Researcher: The target is a DUF2835 domain-containing protein from Alteromonadaceae.

Target sequence: MQTFYFTLSLKYELCERLYIPGTNTVVMRADNGKRIQLPVRNLRPHVSPIGIKGRFRLIIDDNNKIKSFEKIA

Starting nanobody, numbered sequentially along the chain: EVQLVESGGGVVQPGGSLRLSCAASGFISDYYIMYWYRQAAGIERELIASILGDGPTRYVDSVKGRFTISRDNSENTMYLQMNSLRAEDTGLYYCAAGRLFRLSTEPDKEYWGQGTLVTVSS

Computed backbone of the complex, before any changes:
Amino acid sequence: MQTFYFTLSLKYELCERLYIPGTNTVVMRADNGKRIQLPVRNLRPHVSPIGIKGRFRLIIDDNNKIKSFEKIA
Amino acid sequence: EVQLVESGGGVVQPGGSLRLSCAASGFISDYYIMYWYRQAAGIERELIASILGDGPTRYVDSVKGRFTISRDNSENTMYLQMNSLRAEDTGLYYCAAGRLFRLSTEPDKEYWGQGTLVTVSS
Repeated sequence: MQTFYFTLSLKYELCERLYIPGTNTVVMRADNGKRIQLPVRNLRPHVSPIGIKGRFRLIIDDNNKIKSFEKIA
Repeated sequence: EVQLVESGGGVVQPGGSLRLSCAASGFISDYYIMYWYRQAAGIERELIASILGDGPTRYVDSVKGRFTISRDNSENTMYLQMNSLRAEDTGLYYCAAGRLFRLSTEPDKEYWGQGTLVTVSS
């Protein structure tokens, strides 16, 4: 199990790009500087009228399968 | 096109302070995160601090409470205030800018400065 943290402040206009047809994944930088590729389906539930803002925890298993991606603050 | 130029490095005694600057030429959007990295001789480059726009900031544990990253958007300049400097803080300090977020179909653009040397010695 690996855990990564993300501090996000993405304006709503940027979040609209998550819905572009043919868009399956994004790349984001974790708090430790590593680039992590995530499916857009993990981000869409966090979109609000103010965009995506907060701190998020990603948990993946030893096979790089996503166990959870949750807002924690 | 963006160019990053660091300044403010120098020689300082343990316990002393330095303020590094990173001037950016060109536009850096709100979707870019700016970083300070440092590299001691013989060691891989280490991320030490980051800032997204004019707030959220992150620090590695070894510099928390001693270093402060800030950004002046009106001057397109990022700063690193380094207090209570120690010998282990000696190294080449780089600023960088990269995308906090991108679609996987978009190019990964990343910008680096040339580095400014900080030496902490008695």

Modeller: Every structure here is a computed model, and every binding outcome is a prediction from it, not a measurement.

Researcher: What does R99Q do in the binder's CDR3?

Modeller: Predicted affinity rises, making this design the reference, the one we build on and compare against. R99 sits near the target's R17, another positive charge. Glutamine probably relieves that repulsion, and it gains a backbone hydrogen bond with target R29.

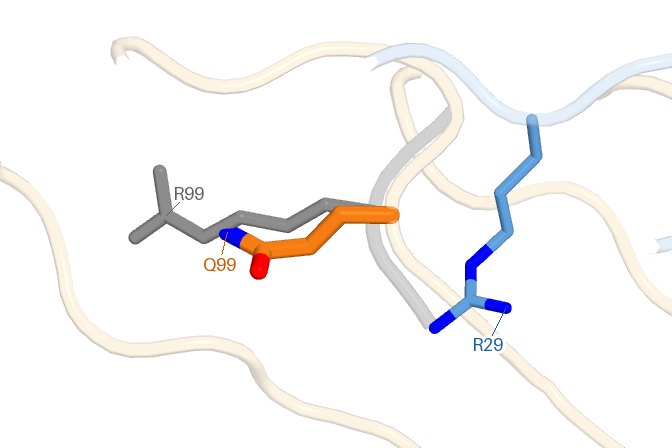
R99Q beside target R29, with the old side chain gray, the new one orange and target residues blue. In every panel, a dashed line is a polar contact in that particular model; only those that persist from model to model count as bonds in the text.

Researcher: And F101I+E106W, in the same loop?

Modeller: Predicted binding is weaker. F101 lies against a hydrophobic target patch of L10, L14, L18, V26 and M28, and isoleucine misses L18. W106 touches target L14 and R17 but gives up glutamate's salt bridge to R17. Binder E110 also loses its bridge to target R35. Either substitution could be responsible.

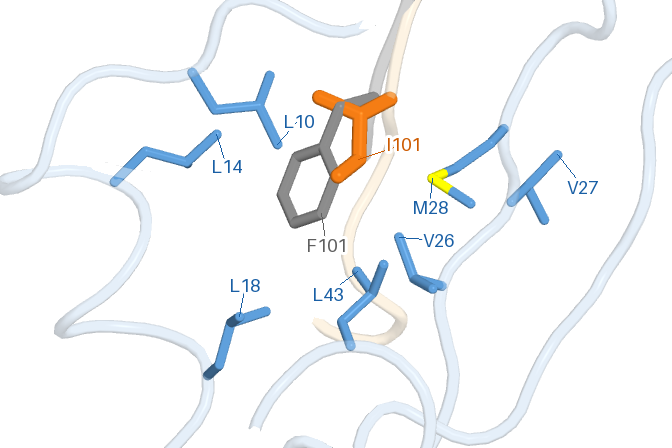
F101I among target L10, L14, L18, V26 and M28.

Researcher: How does Y35H+E106K fare?

Modeller: The pair is predicted to be harmful. In CDR1, tyrosine and histidine alike only graze target R29. K106 loses the salt bridge to target R17 and finds no lasting partner. Charge reversal is a plausible cause, though it isn't isolated.

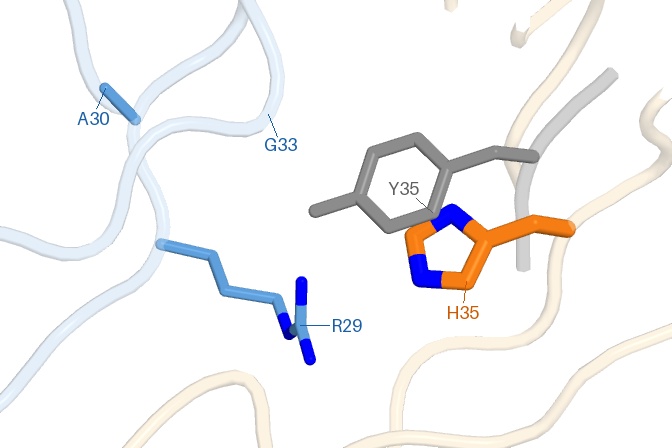
Y35H near target R29, A30 and G33.

Researcher: What about Y31D+S104A?

Modeller: Predicted binding is stronger, and both join the reference. In CDR1, aspartate keeps little of tyrosine's contact with target L14. In CDR3, alanine retains the packing and backbone pairing with target T25 but loses serine's additional hydrogen bonds. These contacts don't explain the gain.

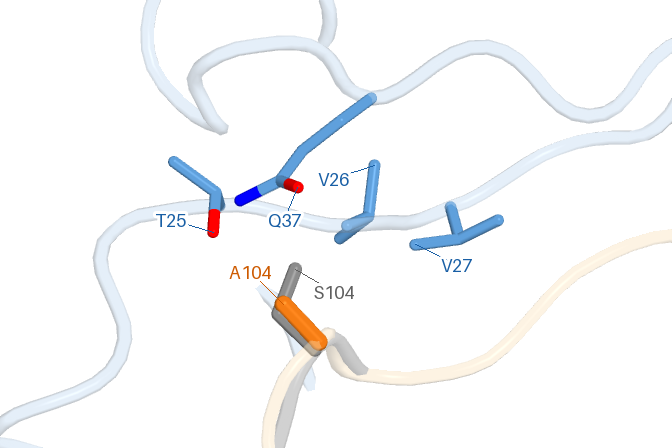
S104A with target T25, V26, V27 and Q37.

Researcher: What happens with G98Y+Q99W in CDR3?

Modeller: Predicted affinity falls sharply. Y98 rests against target R29, while W99 keeps the backbone bond and spreads over target V27, M28, R29 and R35. However, binder D108 and E110 both lose their salt bridges to R29. The bulky rings may displace charge pairs worth more than the added packing.

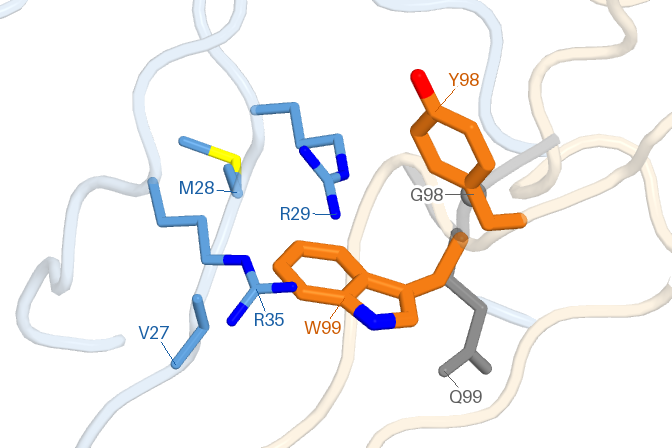
G98Y+Q99W beside target V27, M28, R29 and R35.

Researcher: And F101L alone?

Modeller: It is predicted to be harmless, with no clear gain, so the reference keeps F101. Leucine holds target L10, V26 and M28 while letting go of L14 and L18, and binder L103 picks up target T23. The aromatic ring appears dispensable.

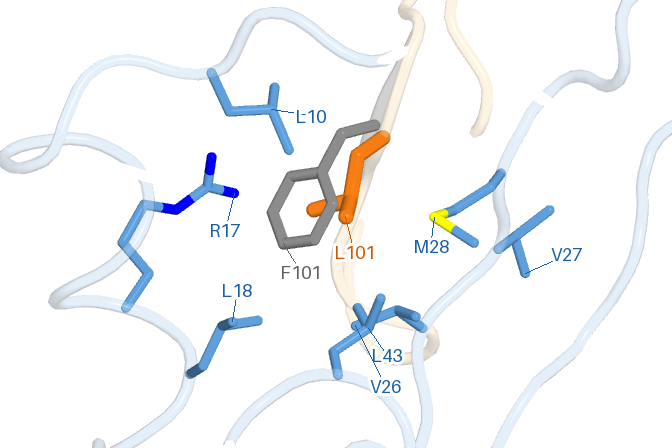
F101L among target L10, L18, V26 and M28.

Researcher: What does going back with Q99R do?

Modeller: Predicted binding is weaker, so Q99 stays. The backbone bond to target R29 disappears, arginine again sits near target R17, and binder D108 loses its bridge to R29. Both directions of this swap suggest that positive charge suits the position poorly.

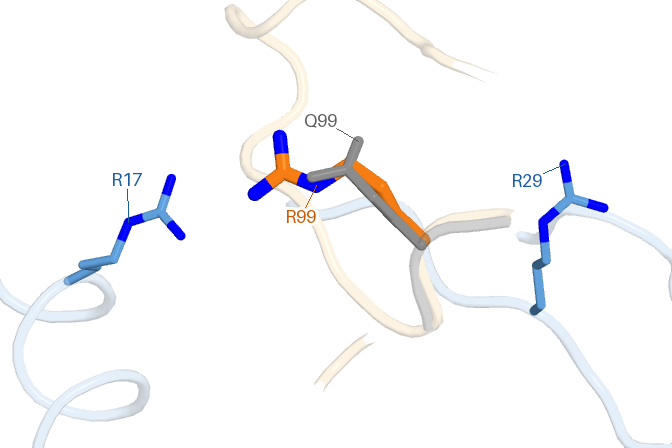
Q99R with target R17 and R29.

Researcher: How about L100M+F101L?

Modeller: Predicted affinity rises, and the reference takes both. M100 keeps the backbone pairing with target R29 and the packing against target L8 and L10, and adds S9. L101 again covers less of the patch, but gains a backbone hydrogen bond with target R17. In CDR2, D54 gains a hydrogen bond to target S9 as P56 eases off target T7. Since F101L alone is neutral, the longer, flexible methionine probably supplies the gain, perhaps in concert with L101.

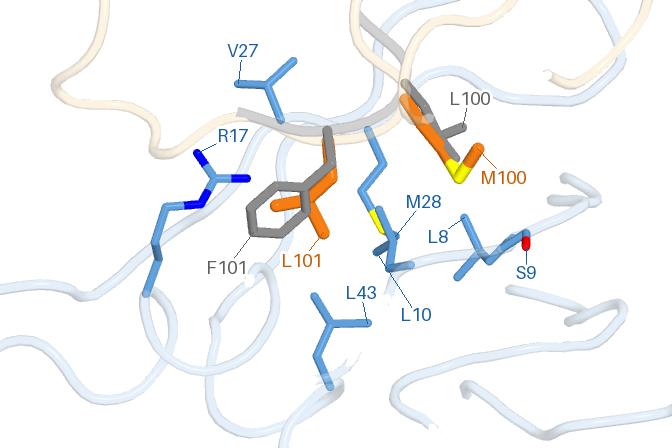
L100M+F101L beside target L8, S9, L10, R17 and M28.

Researcher: What comes of P56S+R102L?

Modeller: Predicted binding is much weaker. S56 loses proline's faint contact with target T7. L102 keeps the backbone pairing with target V27 but no longer lies against it as arginine does. Binder D54 gains a salt bridge to target K53. The lost packing may matter, but hardly explains so large a drop.

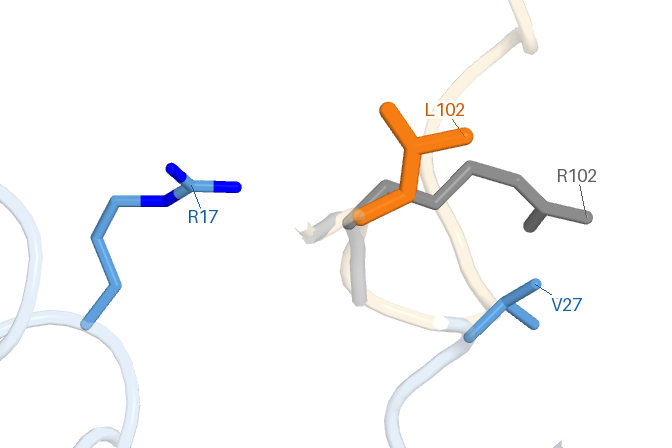
R102L near target R17 and V27.

Researcher: And D30Y+L101P?

Modeller: Predicted affinity falls steeply. In CDR1, D30's salt bridge to target K11 goes, and tyrosine finds no stable contact here. P101 still meets the hydrophobic patch, even reaching target L8 and L43, but loses the backbone bond with target R17. Several CDR1 contacts shift too. Proline's constrained backbone may distort CDR3, though the two effects aren't separated.

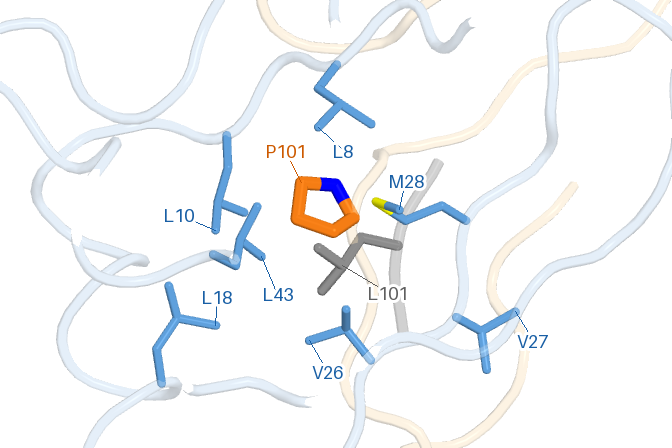
L101P among target L8, L10, V26, M28 and L43.

Researcher: What does L52I+L103F give?

Modeller: Predicted affinity is about the same, so the reference stands. L103 touches target R17, and phenylalanine extends that to L14, L18, T23 and V26. In CDR2, I52 keeps target T7 but loses L8 and S9, and binder D54 loses its bond to S9. A gain and a loss may cancel, or neither may matter much.

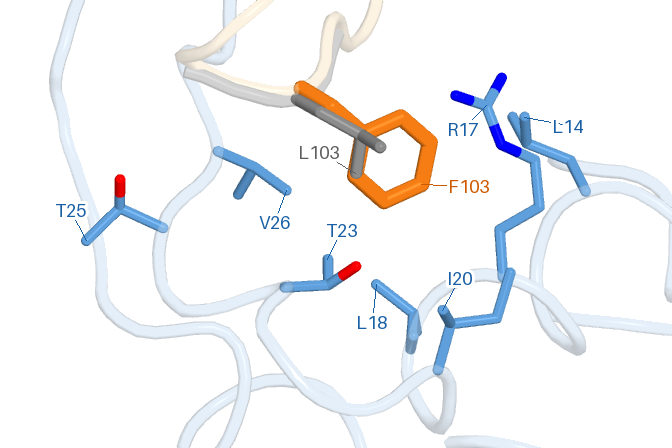
L103F with target L14, R17, L18, T23 and V26.

Researcher: How does Y35W+D54Y compare?

Modeller: It is predicted to be harmful. W35 makes fuller contact with target R29, and binder R58 gains a hydrogen bond to target T7. Y54, however, gives up aspartate's bond to target S9 with nothing steady in its place. That site may prefer a small polar side chain, although tryptophan could share the blame.

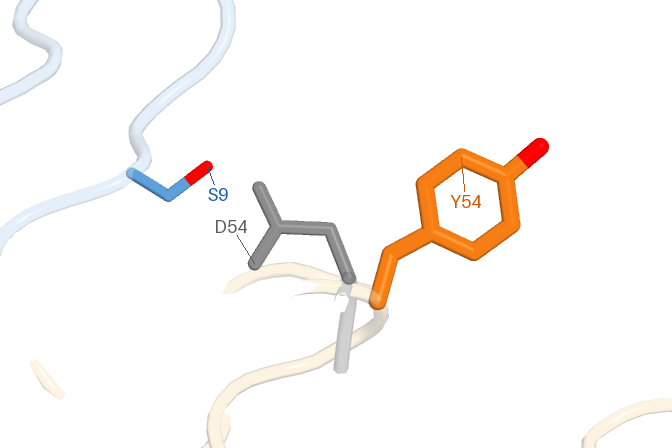
D54Y beside target S9.

Researcher: What about E110M, toward the end of CDR3?

Modeller: Predicted affinity falls. Glutamate forms salt bridges with target R29 and R35, whereas methionine only brushes R29. The bond from binder D54 to target S9 also goes. As a single substitution, this supports a preference for negative charge beside those arginines.

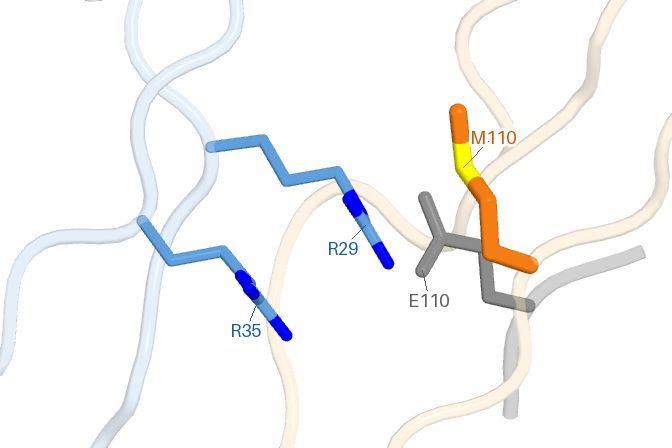
E110M with target R29 and R35.

Researcher: And L101R+L103Y?

Modeller: Predicted binding is far weaker. The complex has no reliable modelled arrangement, so the new contacts can't be read. In the reference, L101 sits against target L10, V26 and M28, and L103 against target R17. Burying arginine's charge in that hydrophobic patch would probably be costly, while tyrosine's part is unknown.

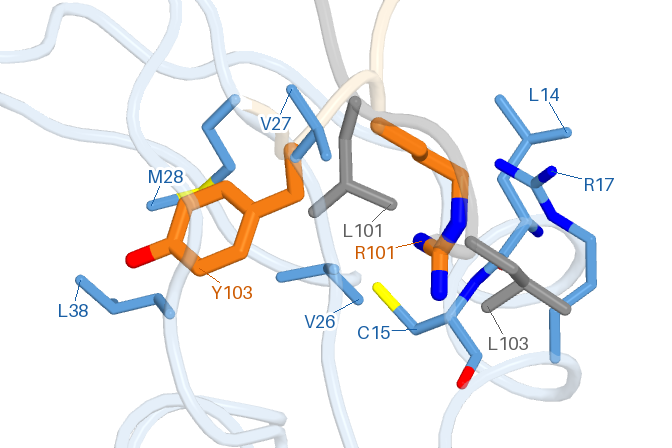
L101R+L103Y laid onto the reference's pose, near target L14, R17, V26 and M28.

Researcher: What happens with D30Y+G53S?

Modeller: Predicted binding is stronger, and both enter the reference. Y30 trades the salt bridge for packing against target L10, K11 and L14, plus a hydrogen bond to K11's backbone. S53, like the glycine, has no persistent target contact, but its neighbour D54 gains a salt bridge to target K53. Either substitution could help. Y30 finds no such seat when paired with P101, so its fit seems to depend on its surroundings.

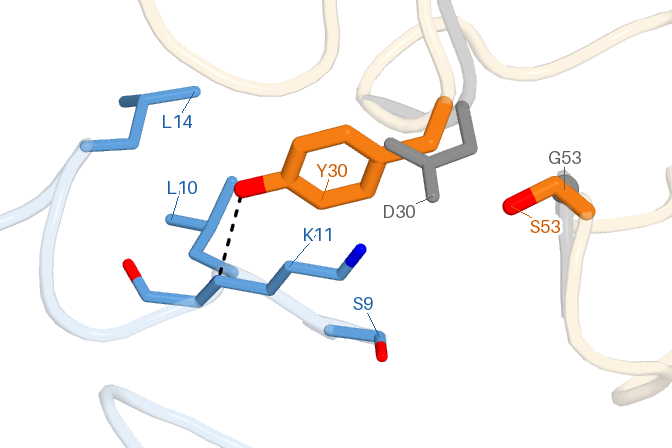
D30Y+G53S beside target S9, L10, K11 and L14.

Researcher: How does M100L+R102S fare?

Modeller: It is predicted to be very harmful. Both positions keep their backbone pairing, but L100 loses target L8 and S9, retaining L10, and S102 stops packing against target V27. Backbone bonds alone seem insufficient along this strand, and the longer side chains may provide needed cover.

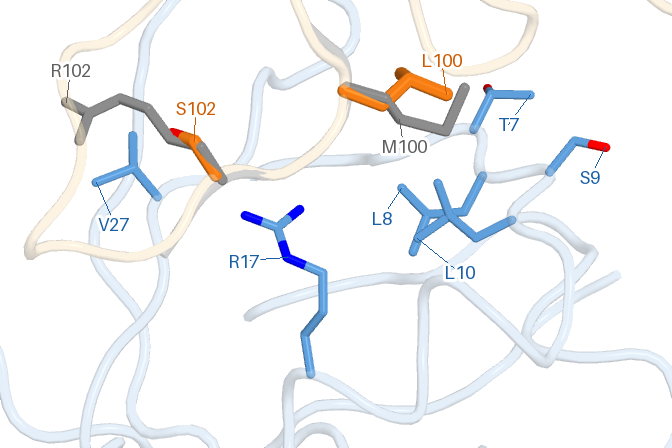
M100L+R102S with target L8, S9, L10 and V27.

Researcher: And R102M+E110Q?

Modeller: Predicted affinity falls. M102 preserves both the backbone pairing and the packing with target V27. Q110 touches and hydrogen-bonds to target R29, but the salt bridges to R29 and R35 are gone, and binder A104 comes away from target T25. The lost charge fits the E110M result, though M102 may contribute.

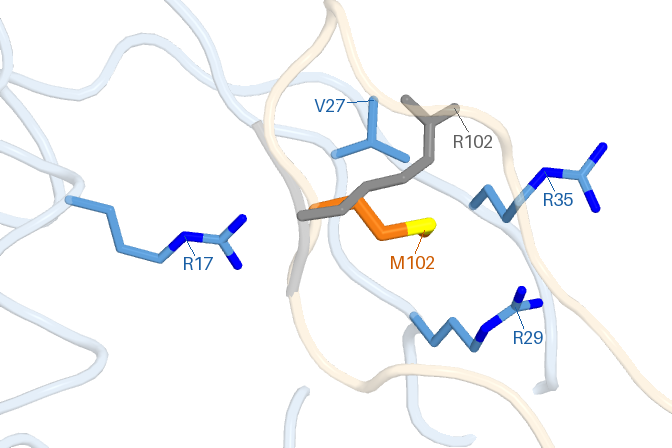
R102M near target R17, V27, R29 and R35.

Researcher: Which design is best overall?

Modeller: The one carrying D30Y+Y31D+G53S+R99Q+L100M+F101L+S104A. Its predicted binding is far stronger than the starting nanobody's, and its interface is modelled with confidence.

Its sequence: EVQLVESGGGVVQPGGSLRLSCAASGFISYDYIMYWYRQAAGIERELIASILSDGPTRYVDSVKGRFTISRDNSENTMYLQMNSLRAEDTGLYYCAAGQMLRLATEPDKEYWGQGTLVTVSS

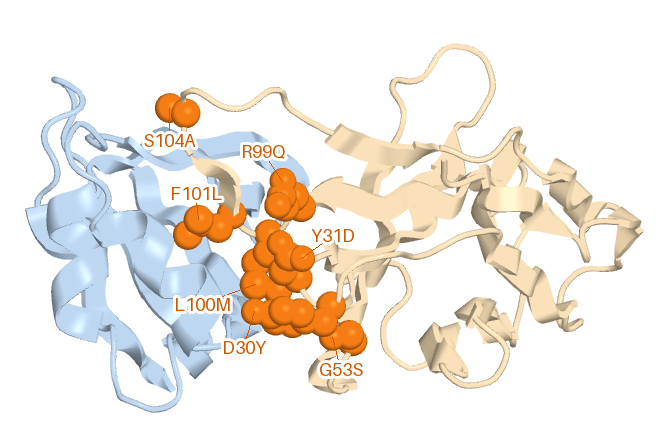
The whole final complex, with the target pale blue, the binder pale orange and side chains that differ from the start as orange spheres.

Researcher: So what does this target want from a binder?

Modeller: The predictions favor a CDR3 that pairs its backbone with a target strand, through binder positions 100, 102 and 104 against target R29, V27 and T25. Along it, they favor neutral glutamine at 99, methionine at 100, and leucine or phenylalanine at 101 for the hydrophobic patch. Arginine is the safest choice at 102, although it is only ever replaced alongside another substitution.

Around that core, they favor acidic binder residues facing the target's positive charges: E106 for R17, D108 and E110 for R29 and R35, and D54 for K53. Of these, only E110 is tested alone. Tyrosine at binder position 30, accompanied by S53, adds packing around target K11.

They disfavor arginine at 99 and loss of the charge at 110. With less certainty, because the substitutions come in pairs, they also disfavor bulky rings at 98 and 99, proline or arginine at 101, and giving up the acids at 54 and 106.